Substitutions in a minibinder against the toxin HicA

Target, toxin HicA from Pseudomonadota: MTRIGKLQEKLLRGSALSFAEFERLLMAYGFVLDRVKGSHHIYKHQSIGDRINAQPDGKSAKPYQVRQFLVIIEAHGLQLDDKA

Starting binder: LDEVADEVLELYKGFENMSKADQLDALDKAASLLRKHKVSGDQLGEALTDKGAVPIQTAVLNPVAEDDELFDFHFDNLFPNQ

Here is the predicted structure of the unmutated complex.
Amino acid sequence: MTRIGKLQEKLLRGSALSFAEFERLLMAYGFVLDRVKGSHHIYKHQSIGDRINAQPDGKSAKPYQVRQFLVIIEAHGLQLDDKA
Amino acid sequence: LDEVADEVLELYKGFENMSKADQLDALDKAASLLRKHKVSGDQLGEALTDKGAVPIQTAVLNPVAEDDELFDFHFDNLFPNQ
């Protein structure tokens, strides 16, 4: 199992993510940083029109933003770009 | 909080078909509701996500509104002190 595969399991299990872990998952699903507004990191994806706001809460990602990410990737059928 | 999220969803009904003036008016009314009920952008985002209405927040942040002014207006209303 790959490093990103372990993070994917953590995401799908609903475990809390660090902000770094959340950003790694965003990039693994094909999101790229579009802009930064204050502490907000706004990610976009070339294949879909949705953007995702990622903001740290201390060292952690905000759980509702992680849930938004899950809803979006499931709705559009996005898959990890990194095959093991 | 749930009631505020429902009112915001109603304000955004048909958003993509609105004129730019009507879009700004809807965003301004949503901001007034947030201020009136002391609801943060994070609280609204959480409530909308729990309802499965994530696209409203992301739709305003999406390239559908290519106008940076509209994007900044909505973002600043949701996160005024961030």
């Amino acid at each position: 199992m790959t490093r990103i595969g372990k993070l994917q399991e953590k995401l799908l299990r609903g475990s809390a993510l660090s902000f770094a872990e959340f950003e790694r998952l965003l990039m693994a699903y094909g999101f790229v940083l579009d802009r930064v507004k204050g502490s907000h990191h706004i990610y976009k994806h070339q294949s879909i029109g949705d953007r995702i706001n990622a903001q740290p809460d201390g060292k952690s990602a905000k759980p509702y933003q992680v849930r938004q990410f899950l809803v979006i990737i499931e709705a559009h059928g996005l898959q990890l770009d990194d095959k093991a | 909080l749930d009631e505020v999220a429902d009112e915001v969803l109603e304000l955004y009904k048909g958003f993509e078909n609105m004129s730019k003036a009507d879009q700004l008016d809807a965003l301004d009314k949503a901001a007034s509701l947030l201020r009136k009920h002391k609801v943060s952008g994070d609280q609204l985002g959480e409530a909308l996500t729990d309802k499965g209405a994530v696209p409203i927040q992301t739709a305003v942040l999406n390239p559908v509104a290519e106008d940076d002014e509209l994007f900044d207006f909505h973002f600043d209303n949701l996160f005024p002190n961030q």

Every structure and effect described here comes from a computed model of the interface, not from measurement.

1. The first design makes E46Y and Q82T in the starting binder, which is the initial baseline. Binder E46 rests against target Y64, and the C-terminal Q82 hydrogen-bonds to target Q55. The result is a predicted loss, so the baseline stays. The binder cannot be placed reliably, which leaves no contacts to explain the result.

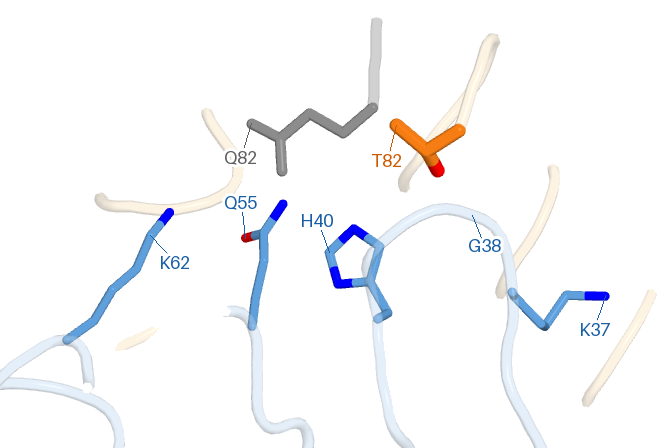
Q82T, with the old side chain in gray, the new one in orange, and target K37, G38, H40, Q55 and K62 in blue. The close-ups each come from a single predicted structure, whose polar contacts are dashed; only those that persist from model to model count as bonds in the text.

2. Q43E in helix 3 and H74F in helix 5 replace residues with no lasting target contact. Computed binding goes up sharply, and this design becomes the baseline. Neither new residue engages the target, but binder L61 now meets target I52, binder E66 lies against target R51, and binder A65 makes a backbone hydrogen bond to target R35. The benefit may be indirect, through better seating of helix 4.

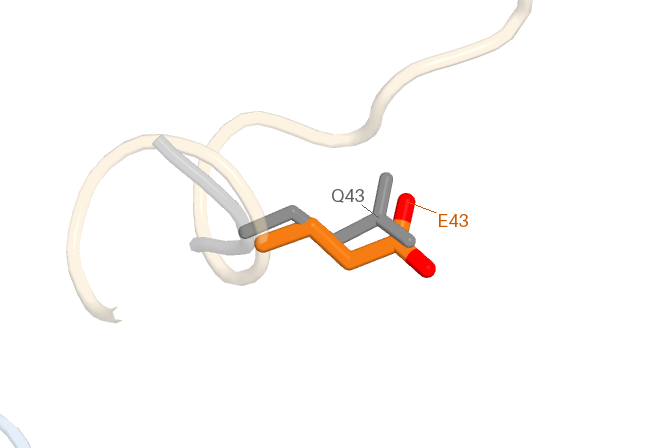
Q43E, with no target residue near enough to draw.

3. This design pairs E46W with F75T. Binder E46 touches target Y64 and forms a salt bridge with R67, while F75 in helix 5 covers target K37, H40, I42 and N53. The pair is predicted to impair binding and is dropped. W46 keeps Y64 without the salt bridge, and T75 hydrogen-bonds to K37 and touches H40 but no longer reaches I42 or N53. Lost charge pairing, reduced packing or both could be responsible.

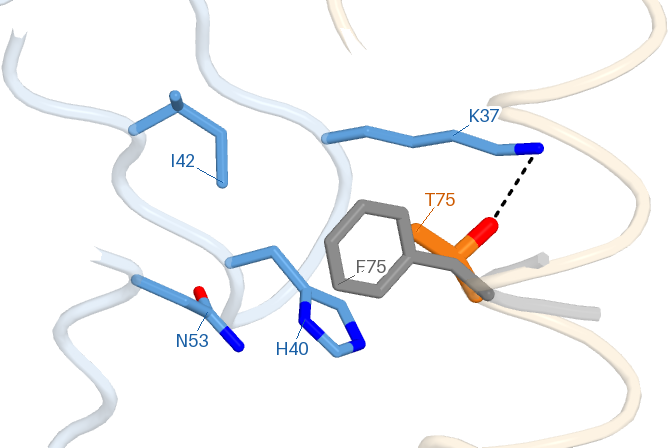
F75T beside target K37, H40, I42 and N53.

4. M18K changes a loop residue with no steady target contact, and E66D shortens a helix 4 residue that both packs and pairs its charge with target R51. There is a predicted gain, and both substitutions are kept. D66 retains the salt bridge, and binder N62 gains a hydrogen bond to target D50. The shorter acid may suit this polar patch, although its effect cannot be separated from that of K18.

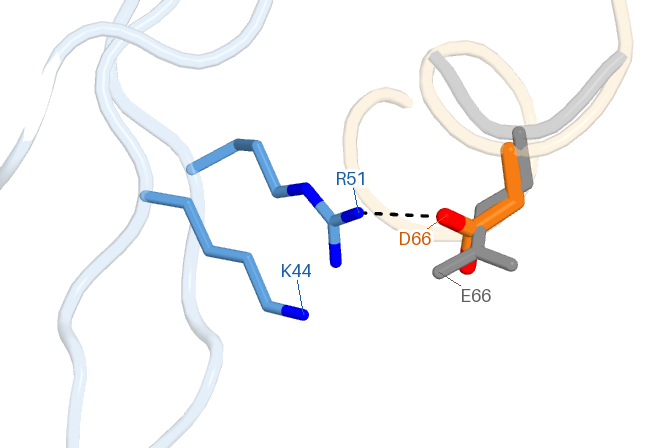
E66D with target K44 and R51.

5. V54T and T58D both fall in helix 4, where binder V54 sits against target Q68, V71 and I72, and binder T58 against target D50. Computed binding goes down, leaving the baseline unchanged. T54 keeps the same neighbors but brings a hydroxyl to a largely nonpolar patch. D58 puts a negative charge beside target D50, which loses its hydrogen bond with binder N62. Either mismatch could account for the loss.

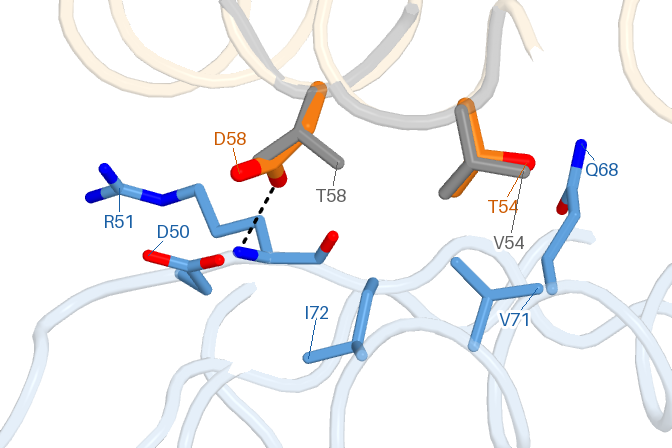
V54T and T58D among target D50, R51, Q68, V71 and I72.

6. E7K in helix 1 and L78F in helix 5 alter positions that make no consistent contact with HicA. The combination is predicted to be advantageous and enters the baseline. Neither new side chain acquires a target partner, and binder L61 loses its contact with target N53. The contacts do not explain this gain.

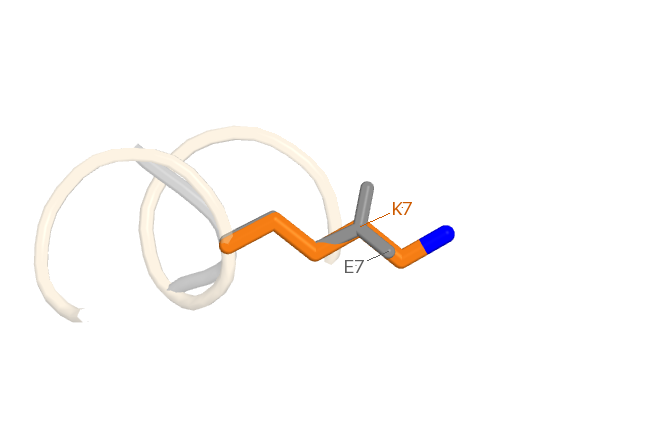
E7K, with no target residue within drawing range.

7. Next come S32E in helix 2 and E69D in helix 5, where neither original residue holds a target contact. The design shows a predicted loss and is set aside. The replacements also lack steady target partners, so the interface offers no evident cause.

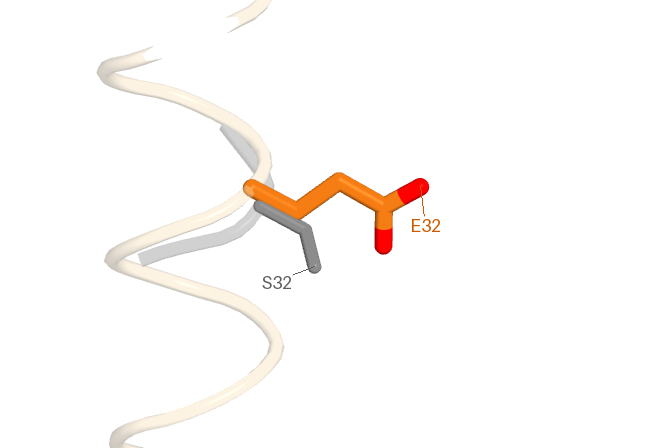
S32E, too far from the target for any of its residues to appear.

8. F71M accompanies Q82I. Binder F71 in helix 5 lies against target R35, K37 and I42, while Q82 shares a backbone-to-backbone hydrogen bond with target S39 and also bonds to Q55. The pair is predicted to be very damaging and is not kept. M71 loses K37, and I82 exchanges its hydrogen bonds for packing against target K37 and G38. Binder L61 regains target N53, apparently too little to offset the missing ring, the missing terminal bonds or both.

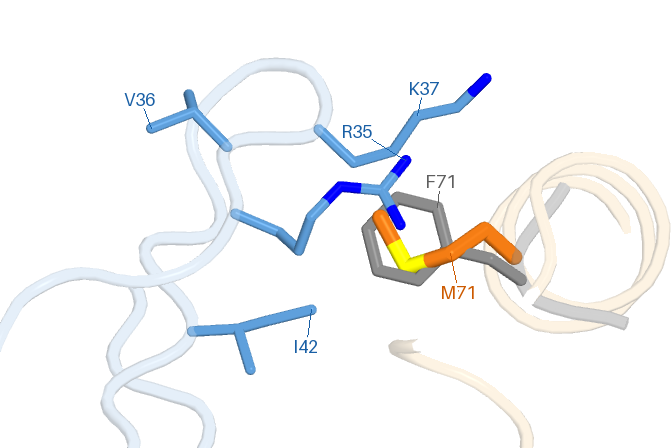
F71M against target R35, V36, K37 and I42.

9. L61N and A65G change helix 4. Binder L61 contacts target R51 and I52, and binder A65 touches R51 and makes a backbone hydrogen bond to target R35. Computed binding falls steeply, and the baseline stands. N61 has no stable target contact, G65 makes a backbone hydrogen bond to R51, and binder D66 ends up near the like charge of target D34. Removing nonpolar packing while adding a flexible glycine probably unseats the helix.

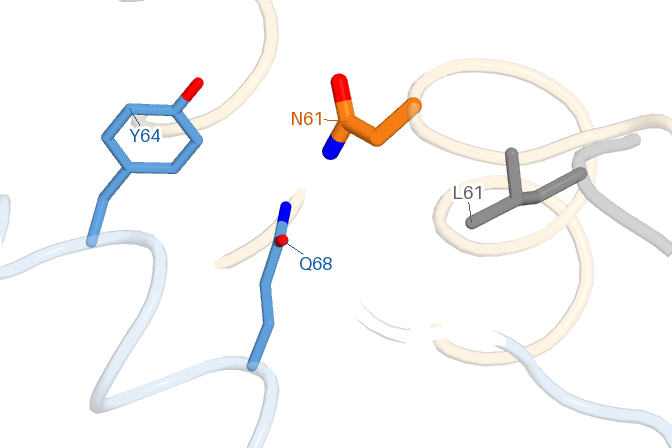
L61N, with the old binder overlaid on the new pose and target Y64 and Q68 drawn.

10. This design combines Q57N and Q82R. Binder Q57 in helix 4 only grazes target Q68, and Q82 hydrogen-bonds to target S39 and Q55. A large predicted loss follows, so neither is retained. N57 still only brushes Q68. R82 makes backbone hydrogen bonds to S39 and Q55 but places a positive charge near target K62. Repulsion there is plausible, though N57 may also contribute.

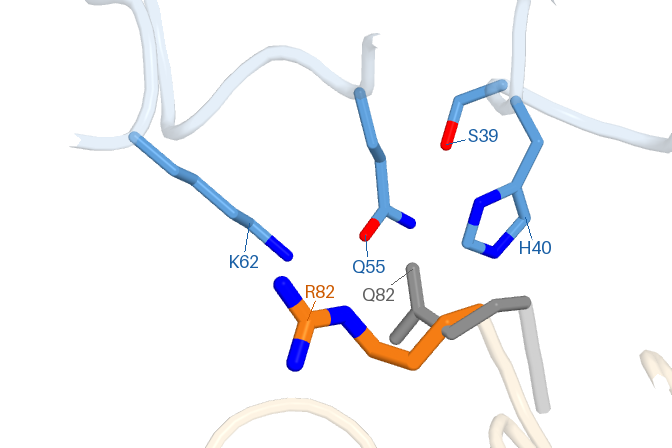
Q82R near target S39, H40, Q55 and K62.

11. Y12F and T49V each remove a hydroxyl. Binder Y12 in helix 1 has no regular target partner, whereas T49 in helix 3 touches and hydrogen-bonds to target Q68. The design is predicted to improve binding and becomes the baseline. V49 stays against Q68, and binder L61 recovers its contact with target N53. The hydrogen bond thus seems dispensable when a similar shape fills the site, but the gain could come from either substitution.

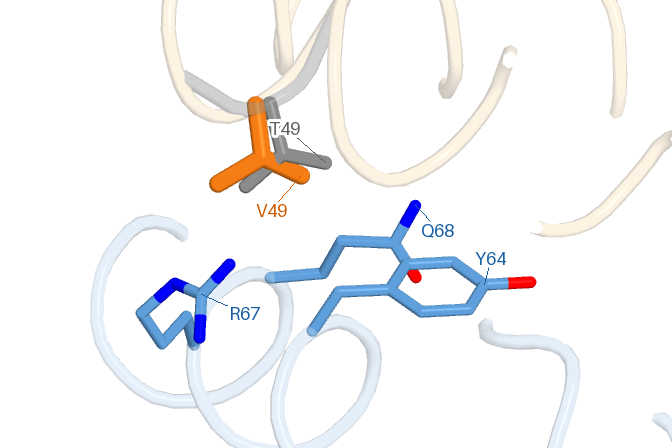
T49V beside target Y64, R67 and Q68.

12. E46W returns, now with Q82H. In the baseline, binder E46 contacts target Y64 and R67, and Q82 bonds to target S39 and Q55. Computed binding drops markedly, and the design is discarded. W46 lies against target P63 and Y64, but target R67 loses its salt bridges with both binder E46 and binder D50. H82 scarcely reaches S39 and Q55. Extra aromatic surface appears to be a poor exchange for these polar interactions.

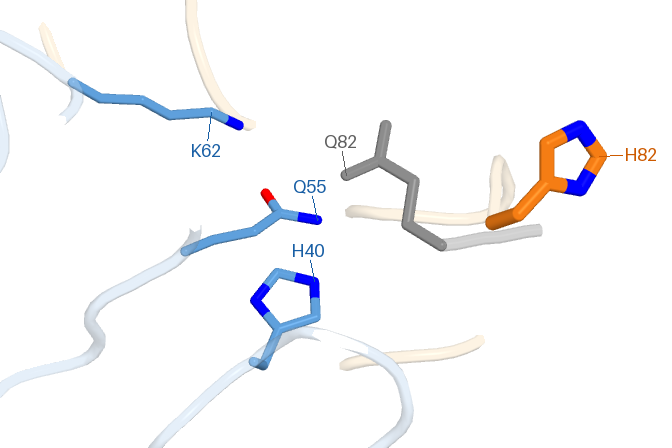
Q82H with target H40, Q55 and K62.

13. F71Y and F75T alter the neighboring helix 5 rings that together cover target R35, K37, H40, I42 and N53. They are predicted to impair binding severely, and the baseline holds. Y71 keeps its packing and hydrogen-bonds to the K37 backbone, while T75 bonds to K37 but packs only against H40. Binder Q82 trades its backbone bond with target S39 for a bond to K62, and binder D66 approaches the acidic target D34. As in design 3, new hydrogen bonds do not seem to replace the broad coverage of F75.

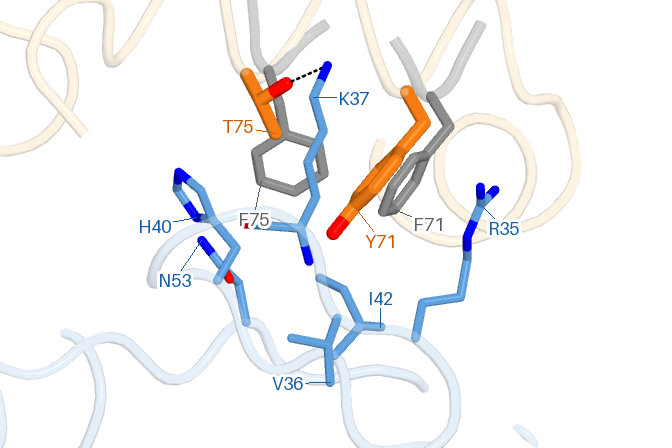
F71Y and F75T over target R35, V36, K37, H40, I42 and N53.

14. V49W and D66Y introduce aromatic rings where binder V49 touches target Q68 and binder D66 pairs with target R51. The predicted loss is large, and both are rejected. W49 shifts onto target R67, which loses its salt bridge with binder D50. Y66 merely skims target R35, K44 and R51, and binder N62 switches its hydrogen bond from target D50 to R51. The bulky residues probably disrupt charge pairing at both sites.

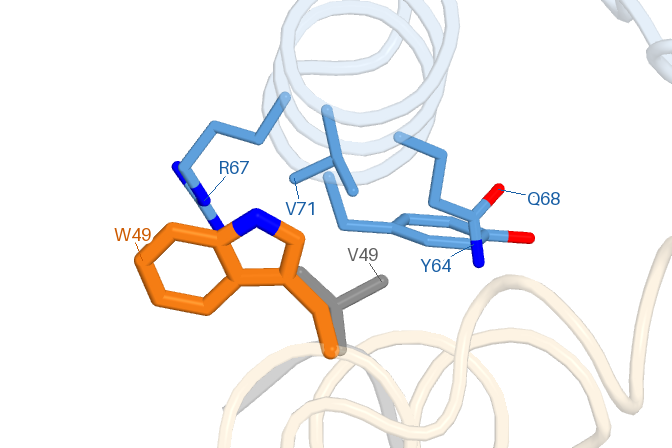
V49W among target Y64, R67, Q68 and V71.

15. T58R and D66S change helix 4, where binder T58 rests on target D50 and D66 forms the salt bridge with target R51. Computed binding goes down substantially, so the baseline is retained. R58 forms a salt bridge with target D50, touches I72 and hydrogen-bonds to H76. However, S66 offers R51 only a hydrogen bond, and binder N62 loses its bond to target D50 while gaining a backbone bond to R51. The original polar network may be worth more than the arginine's added contacts.

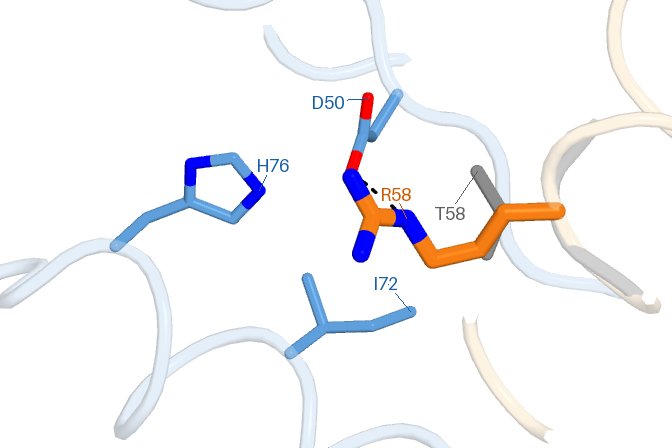
T58R with target D50, I72 and H76.

16. D66E restores the longer acid opposite target R51, and F79M replaces a loop residue resting on target H40. Together they are predicted to be highly damaging, and neither is carried forward. E66 keeps the salt bridge and M79 still touches H40, but binder N62 loses its bond to target D50, and binder Q82 loses those to target S39 and Q55. The N62 change mirrors design 4, and the F79 ring may help position the C-terminus.

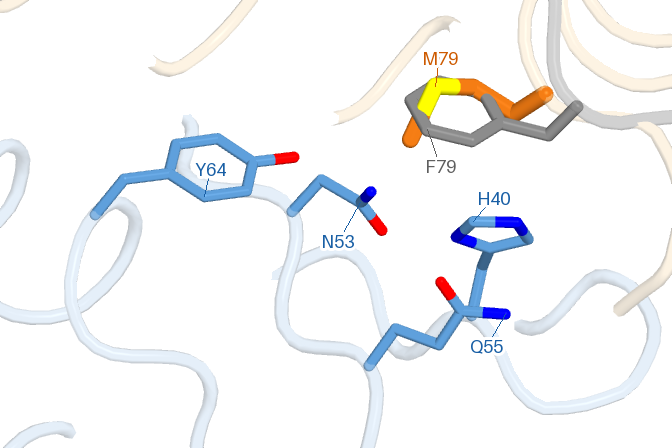
F79M near target H40, N53, Q55 and Y64.

The best design overall is design 11, a large predicted gain over the start. It carries E7K, Y12F, M18K, Q43E, T49V, E66D, H74F and L78F.

Final binder: LDEVADKVLELFKGFENKSKADQLDALDKAASLLRKHKVSGDELGEALVDKGAVPIQTAVLNPVADDDELFDFFFDNFFPNQ

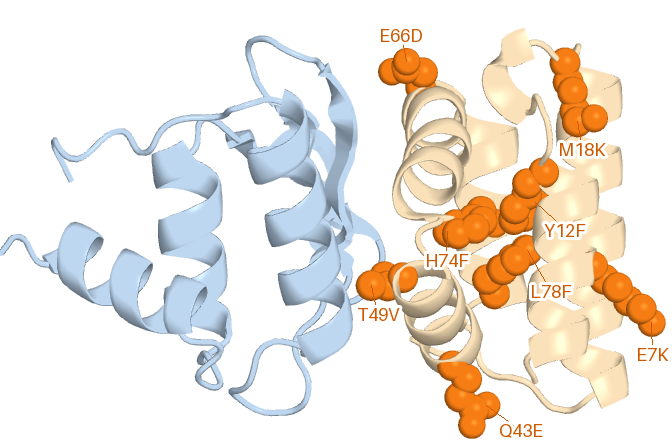
The final complex, with the target in pale blue, the binder in pale orange and the side chains that differ from the start as orange spheres.

The predictions favor a binder that meets HicA's basic residues with acids. Binder D42 pairs with target K62, binder E46 and D50 with target R67, D66 with target R51, D68 with target R35, and D72 and D76 with target K37. At position 66, aspartate appears preferable: each replacement of it coincides with loss of the hydrogen bond between binder N62 and target D50.

Among these charges, the models favor nonpolar packing. Binder V54 sits on target V71 and I72, L61 on target R51 through N53, and a compact V49 on target Q68. Phenylalanines at binder positions 71, 75 and 79 cover the target strands around K37, H40 and I42. At the C-terminus, the neutral Q82 bonds to target S39 and Q55, and every design replacing it shows a predicted loss.

The predictions disfavor bulky rings at binder positions 46, 49 and 66, small polar residues at 54, 61 and 75, an acid beside target D50, and a base beside target K62. Positions outside the interface also deserve attention, since six of the eight retained substitutions make no steady target contact. All substitutions come in pairs, so each single-position preference remains an inference.